The binder covers a mostly helical surface of leucine carboxyl methyltransferase 1 from Mucorales, where nonpolar patches lie beside a run of acidic residues and a recess lined partly by aromatic rings. It is a minibinder of 94 residues, and in the starting design it meets the target through its third and fourth helices and the loop that follows them. All structures and binding outcomes described here are computed predictions, not experimental observations.

Target sequence: MHSDYLNDPSDEAIRLTNDDATVSRLSAMQLGYFEDPFVKYFVKRPVRRMPIINRGSHIRSRALDTLVQQFLSLPGPSATSSKKQIVSLGAGFDTRYFMIKSGALDTETACLKHSLSNYFEVDFPENIVKKARIIKQRKELQDVLLQPSSSSPGNNQQEIRLEKGGTELSSFDYHLIGGDLRQWDQVVDRLVAHGLDRNAPTLFLSECVFIYLPPDSATSILKWIERTISDCAFALYEQIRPDDNFGKIMIRNLQMRNIELKGIHDYPSLHHQEQRFLNLGWDHAESVDINTLHDCFLDDQERARIAKLEIFDEMEEWRLLSEHYCVAWAYKADKYKQSFGQQFGLKHKS

Starting binder: GRVRFEDLNPEAQAVAREFADLVRNVGDDANQRAEALWDRVAFFSDDDVDALRRVARRVAKEVAETSKITREIIYLLLLVMLGLGFFEHARPRR

The predicted pose of the binder on its target:
């Protein structure tokens, strides 16, 4: 299960950050930044985080959720809509699948679950075992996986299957895969076994994951996607700016915890985060830091709303921290070229 | 709201005094001093950390407005003391 873990202590440290990230998301949700009826099932002991952490959790979630909403809403090349796939790399205890299937992520104009054919999550086998166990213990989570997706008149029975010693889970449209992203060929074999369709539009997510991989491993994944998936998109969230005073301290503090940001010197800026896609043949890429997302991409009403949720006087601390994280997105299109160009990407507001 | 210095427990008062000295007398060892303060803060309860944060932030703001030291450095030292140098990996206390 953990066979290569004993030789790489950073893998355990990275795996354990999943708990901290989940606690931080619950903190922001409980304070009213956003709604997530599922995250509570993945937290044993709730902890209220400081305001800058809660704001960061909100801006990150809103940015990635917006890209997911846009992707699932892309019109197809014909009158019949085609269903779409999502592959979340290093998903941990992310609840986005449950949010989509329950309607919690719906917009005024879109019912997102009808656009989704398959949702895949890839993570360390240990995290998958834990997530699968939590799902099996909570009827509320199981009910989402067992939800009918079509009016199939014969057999209404759906199953949740555990395989490979609990390191894989499958249902009708939800797939957990235990694997090592540094062994991308092996992960691909499992994705295909779970029904990944190279001709369906596919969004890949890396939510603070690629930064921990050797740069060549991350590049191999992006090359494979570009060459193999006909219509594809990528969204990531990760640290930038290693060379200023704050960045140097950020890296040192993480190193003291056995966490190495292996990719940060190869992709240190918004420009580099865009070029990593464009240099590999992707059609379009953009990136924006978290501070700019808050100040320039949130509408005035939402910015005003979150400003009232708790006392927030850490403006200098917020700017320093939030300038060191970005969201980047990219696409390569075949059949969906017009749709991506018109409807996929975060937009500057106000 | 209005947490005063006197409302801090004795250990948090000592940390707040040392932070005040640190930001008023920034030298080559400033980052090391801030990291040493985190070693003490890491064992505080959530309520004690929040109280310390409120007091220490007022000191940081005052020094940033009255000192030749750049505002960025003062607030960086505050974040280091509080273990808030990153979003997804907030340093665990204890």
């Amino acid at each position: 299960m953990h066979s290569d873990y004993l030789n790489d202590p950073s893998d355990e440290a990275i795996r354990l950050t999943n708990d901290d990230a989940t606690v931080s998301r619950l903190s922001a949700m409980q304070l009213g930044y956003f709604e997530d009826p599922f995250v509570k099932y993945f937290v044993k002991r709730p902890v209220r985080r400081m305001p800058i952490i809660n704001r960061g959790s909100h801006i990150r979630s809103r940015a990635l959720d917006t890209l997911v909403q846009q992707f699932l809403s892309l019109p197809g090349p014909s009158a019949t809509s085609s269903k779409k796939q999502i592959v979340s790399l290093g998903a941990g205890f992310d609840t986005r699948y449950f949010m989509i299937k329950s309607g919690a992520l719906d917009t005024e104009t879109a019912c997102l679950k009808h656009s989704l054919s398959n949702y895949f999550e890839v993570d360390f086998p240990e995290n998958i075992v834990k997530k699968a166990r939590i799902i099996k213990q909570r009827k509320e989570l199981q009910d989402v996986l067992l939800q009918p997706s079509s009016s199939s008149p014969g057999n209404n029975q759906q199953e949740i299957r555990l395989e490979k010693g609990g390191t894989e889970l499958s249902s009708f449209d939800y797939h957990l895969i235990g694997g090592d992203l540094r062994q991308w060929d092996q992960v691909v074999d499992r994705l295909v076994a779970h029904g990944l369709d190279r001709n369906a539009p596919t969004l890949f997510l890396s939510e603070c994951v690629f930064i921990y991989l050797p740069p060549d491993s991350a590049t191999s994944i992006l090359k494979w996607i570009e060459r193999t998936i006909s219509d594809c998109a990528f969204a990531l969230y990760e640290q930038i700016r290693p060379d200023d005073n704050f960045g140097k301290i950020m890296i040192r503090n993480l190193q003291m915890r056995n966490i190495e940001l292996k990719g940060i010197h190869d992709y240190p800026s918004l420009h580099h985060q865009e070029q990593r896609f464009l240099n590999l043949g992707w059609d379009h890429a953009e990136s924006v830091d978290i501070n700019t997302l808050h100040d320039c991409f949130l509408d005035d009403q939402e910015r005003a709303r979150i400003a009232k949720l708790e006392i927030f006087d850490e403006m200098e601390e917020w700017r320093l921290l939030s300038e060191h994280y970005c969201v980047a997105w990219a696409y390569k299109a075949d059949k969906y070229k017009q749709s991506f160009g018109q409807q996929f990407g975060l937009k500057h507001k106000s | 709201g209005r947490v005063r210095f006197e409302d801090l427990n004795p250990e948090a008062q000592a940390v707040a005094r040392e932070f005040a000295d640190l930001v008023r007398n920034v030298g080559d060892d400033a980052n090391q001093r801030a990291e040493a303060l985190w070693d003490r803060v890491a064992f505080f309860s959530d309520d004690d950390v929040d109280a310390l944060r409120r007091v220490a932030r007022r000191v940081a703001k005052e020094v940033a407005e009255t000192s030749k030291i750049t505002r960025e450095i003062i607030y960086l030292l505050l974040l280091v003391m509080l273990g808030l140098g990153f979003f997804e990996h907030a340093r665990p206390r204890r």

Each mutant is made from, and compared with, the best design so far, called the reference. Changes always refer to binder residues.

## Mutant 1: R57H and E88G

Together, R57H and E88G seem to help predicted binding, and both are kept. On helix 3, H57 retains the hydrogen bond to the backbone of target D313, but trades salt bridges with target E316 and E317 for a hydrogen bond to the latter. In the loop, G88 gives up glutamate's bonds to target R60 and Y237. Meanwhile binder D46 and D47 engage target R48, which may offset these losses. Neither change can be credited alone.

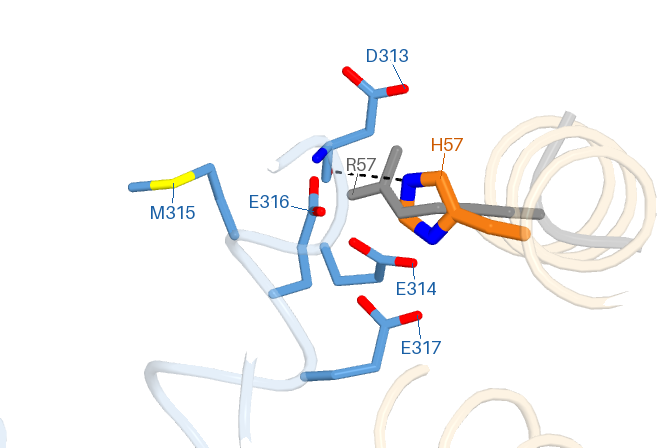
R57H beside target residues D313 to E317, with the old side chain gray, the new one orange and the target's residues blue. The close-ups each come from a single predicted structure, whose polar contacts are dashed; the text goes by what most predictions agree on, which may be fewer bonds.

## Mutant 2: R53W and L78A

R53W and L78A make the design bind far worse in the prediction, so the reference stands. On helix 3, tryptophan replaces the salt bridge to target E314 with a hydrogen bond and loses touch with target P51. On helix 4, alanine no longer reaches target E317. Lost charge pairing, lost packing or both could be responsible.

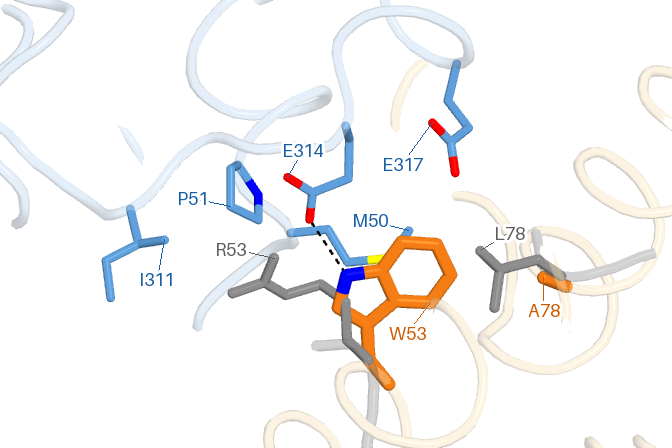
R53W and L78A with target M50, P51, E314 and E317.

## Mutant 3: N31L and F86G

For the mutant carrying N31L and F86G, the interface is predicted to bind far better, and it becomes the reference. On helix 2, N31 only grazes the target, whereas leucine lies against target I249, R252, N253 and M256. In the loop, glycine gives up the ring's contacts with target F246, I249, M250 and N253. Leucine's packing may drive the gain, or removing the ring may let the binder settle against this helix; the pair leaves both possibilities open.

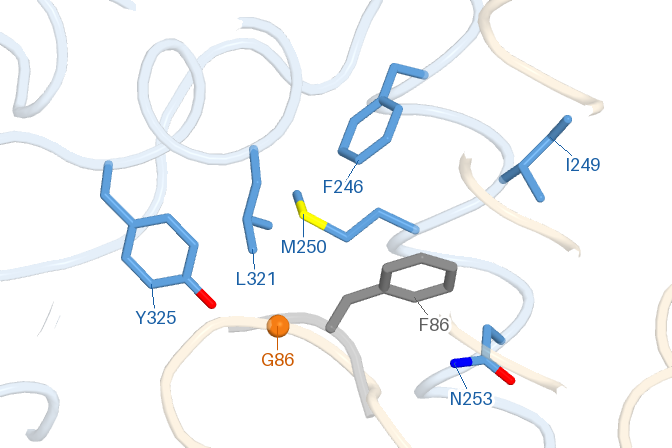
F86G with target F246, I249, M250 and N253.

## Mutant 4: G88E

G88E yields a binder expected to grip the target less firmly than the reference, and glycine stays. The glutamate rests on target Y325 and hydrogen-bonds to it, without recovering its original salt bridge to target R60. Although some contacts form elsewhere, binder L31 loses target N253 and M256, suggesting that accommodating the glutamate disturbs helix 2.

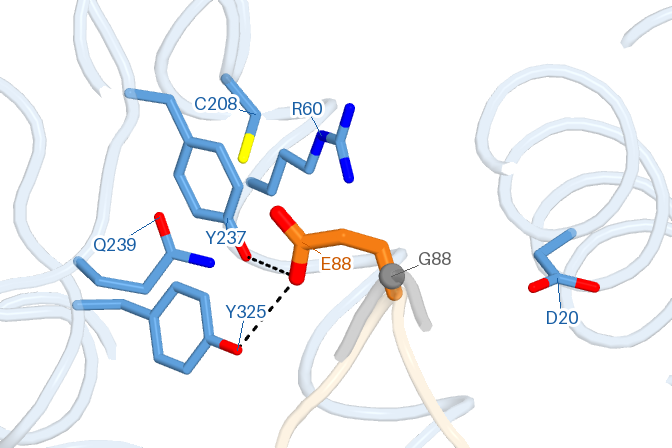
G88E with target D20, R60, Y237 and Y325.

## Mutant 5: L76Y

With L76Y applied, predicted binding is enhanced, and the change is carried forward. On helix 4, tyrosine keeps leucine's contacts with target F246 and I249, extends to target M250 and N253, and hydrogen-bonds to that asparagine. A ring tipped with a hydroxyl appears well suited to a nonpolar patch with a polar rim.

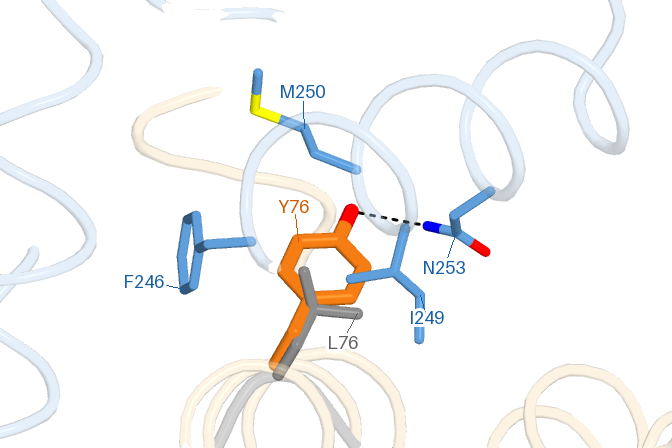
L76Y with target F246, I249, M250 and N253.

## Mutant 6: G88E alongside Y76

On the reference that now carries Y76, G88E seems not to matter for predicted binding and is not kept. Glutamate again bonds to target Y325 and also touches target C208, while binder A90 loses its backbone hydrogen bond to target D20. This time binder L31 keeps its contacts, so the cost of this glutamate may depend on the surrounding interface.

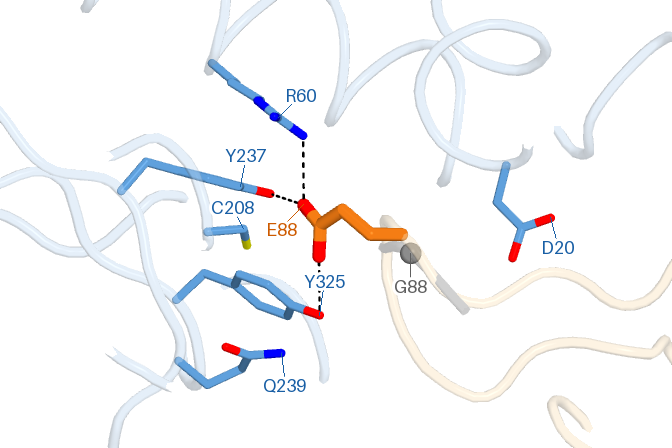
G88E with target D20, C208 and Y325.

## Mutant 7: I73M and G85Y

I73M and G85Y are predicted to make the design bind worse, and both are dropped. On helix 4, methionine touches target I249 just as isoleucine does. In the loop, tyrosine leans on target L254 and R257, which glycine only brushes. However, binder L31 and L77 both lose target I249, so the added bulk may unseat existing packing.

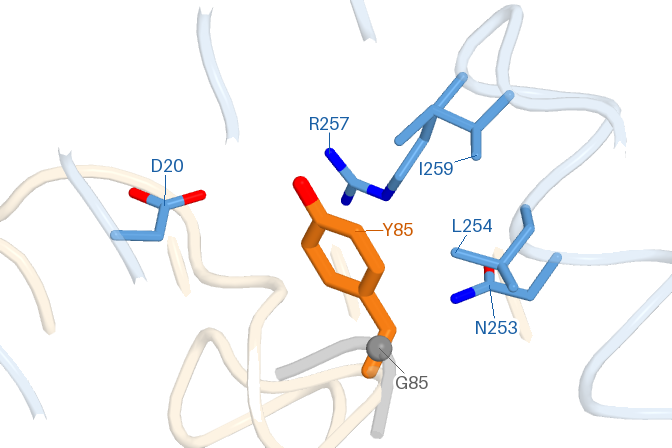
G85Y with target N253, L254 and R257.

## Mutant 8: L84G and F87W

For the L84G and F87W mutant, the modelled interface binds worse, leaving the reference in place. Glycine removes the loop leucine's packing against target M50 and I53. Tryptophan occupies phenylalanine's recess among target I53, G56, W318, L321, S322 and Y325, adding contact with target I290 and a hydrogen bond to the backbone of target I52. Losing the leucine may outweigh these additions, though the larger ring could carry its own cost.

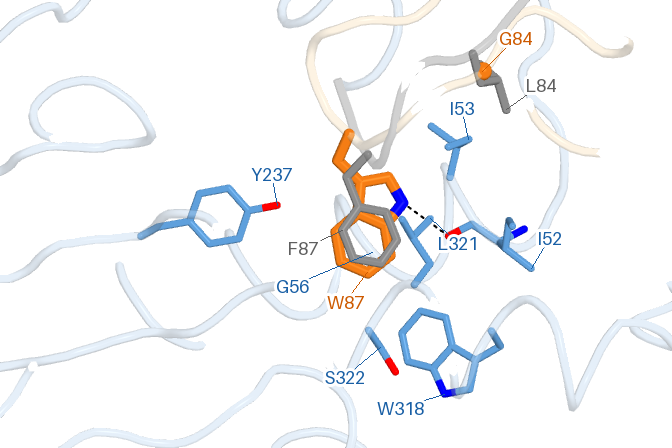
L84G and F87W with target I52, I53, W318 and L321.

## Mutant 9: Y75D

Y75D yields a binder computed to hold the target less firmly, and it is set aside. Tyrosine on helix 4 lies across target E316, E317 and L320. Aspartate brings a negative charge close to target E317, and the salt bridge from binder K61 to target E316 disappears. Repulsion from the acidic patch is a likely cause, along with the loss of the ring.

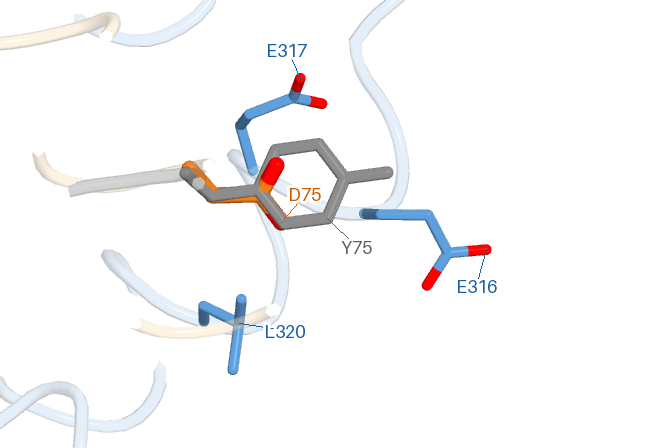
Y75D with target E316, E317 and L320.

## Mutant 10: L78P and F87M

With L78P and F87M applied, predicted binding is greatly reduced, and neither is kept. In the reference, L78 rests on target E317 and F87 fills the recess. The mutant cannot be placed reliably on the target, so its contacts are unknown. Proline may disrupt helix 4, and methionine may fill the recess less well than a flat ring.

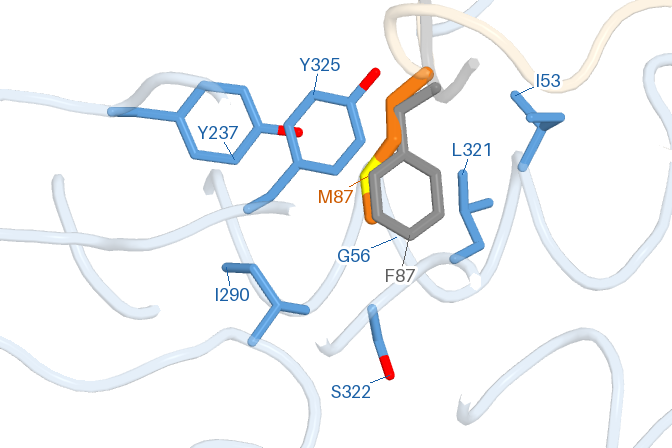
F87M with target I53, G56, L321 and Y325.

## Mutant 11: Q32I

Q32I seems to make no difference to predicted binding, so glutamine remains. On helix 2, it lies against target M256, which isoleucine scarcely reaches. That contact probably contributes little.

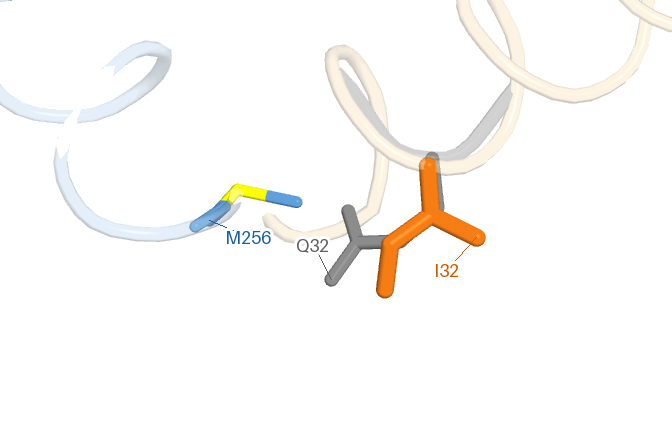
Q32I with target M256.

## Mutant 12: E35N and T70P

E35N and T70P make the design bind better in the prediction, and both enter the reference. On helix 2, asparagine exchanges a salt bridge with target R257 for a hydrogen bond to target N253. In the loop before helix 4, threonine has no lasting contact, whereas proline meets target N245, as binder I73 now does too. Proline may steady the start of the helix, but its effect cannot be separated from asparagine's.

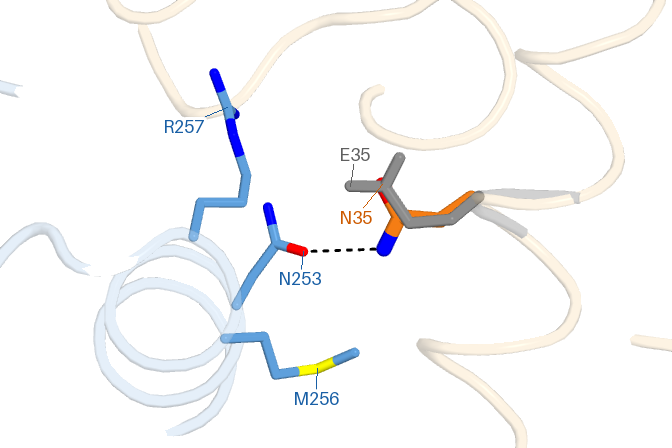
E35N with target N253, M256 and R257.

## Mutant 13: L77V

For the L77V mutant, the interface is expected to bind about as well as before, and leucine is retained. The shorter valine on helix 4 nearly loses contact with target I249. Binder L31, I73 and Y76 also cover that residue, which may explain the tolerance.

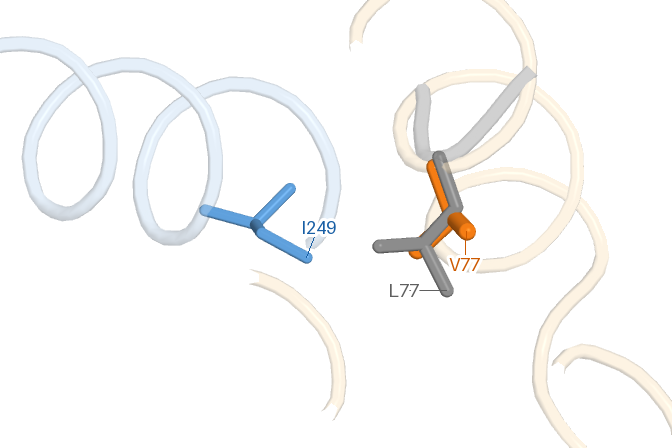
L77V with target I249.

## Mutant 14: K61E and L77R

K61E and L77R yield a binder predicted to grip far less firmly, and the reference is unchanged. Reversing the charge on helix 3 removes the salt bridge to target E316. Arginine still touches target I249, but the binder shifts: its L31 leaves target I249, R252 and N253, and its D50 approaches the like charge of target E314. Either the charge reversal or a charged group on a nonpolar patch could prompt the shift.

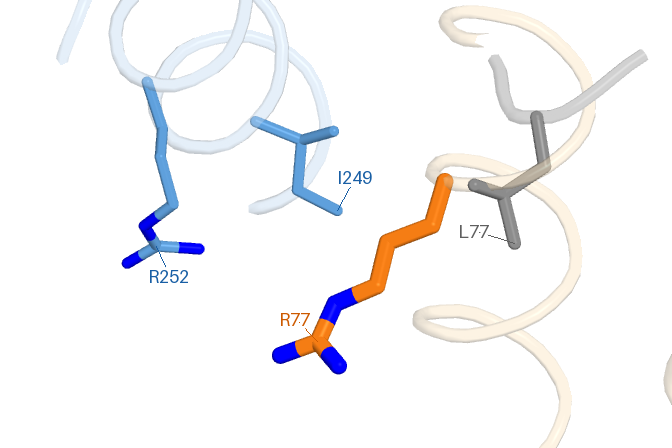
L77R with target I249 and R252.

## Mutant 15: R94K

With R94K applied, predicted binding is roughly maintained, and the change is not adopted. The terminal arginine has no stable target contact, and lysine only skims target R45. The salt bridge from binder R54 to target D313 is lost without evident cost.

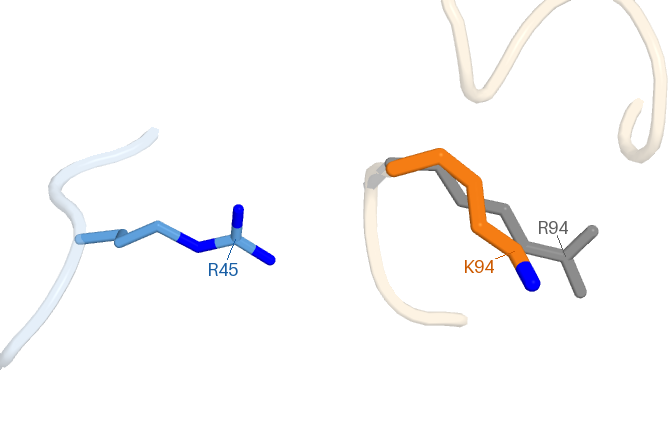
R94K with target R45.

## The resulting design

The best design overall is mutant 12, which is predicted to bind far better than the start. It carries N31L, E35N, R57H, T70P, L76Y, F86G and E88G.

Final binder: GRVRFEDLNPEAQAVAREFADLVRNVGDDALQRANALWDRVAFFSDDDVDALRRVAHRVAKEVAETSKIPREIIYYLLLVMLGLGGFGHARPRR

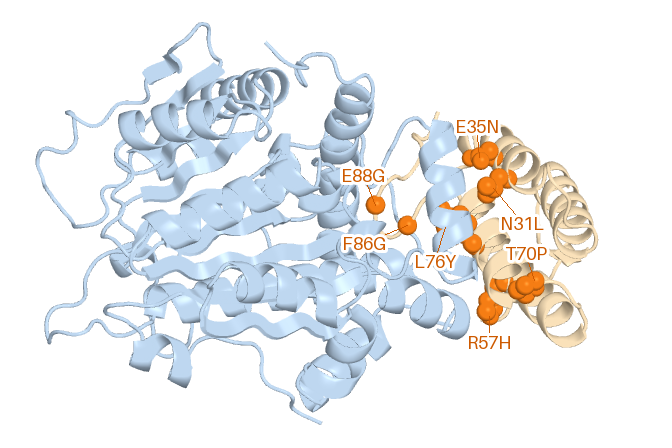
The whole final complex, with the target pale blue, the binder pale orange and the side chains that differ from the start as orange spheres.

## What this target asks of a binder

Along the target helix from N245 to R257, the predictions favor nonpolar packing with neutral hydrogen-bonding partners for target N253. Binder Y76 is the clearest case, since its benefit appears alone. Binder L31, N35 and P70 fit the same pattern, though each arrives as half of a pair.

At the target's acidic patch, D313 to E317, the favored binder offers positive charges at 53 and 61, a hydrogen-bonding histidine at 57, and uncharged packing from Y75 and L78. In its loop, it keeps a leucine at 84 against target M50 and I53, a phenylalanine at 87 in the recess, and glycines at 85, 86 and 88. Most of these preferences also rest on paired changes.

The predictions argue against acidic side chains facing the acidic patch and, less directly, against proline within helix 4, charge at binder position 77 and added bulk at 85. Binder positions 32, 77 and 94 tolerate isoleucine, valine and lysine, respectively. A new local contact is not enough to raise predicted binding, and has to be weighed against whatever the rest of the interface gives up.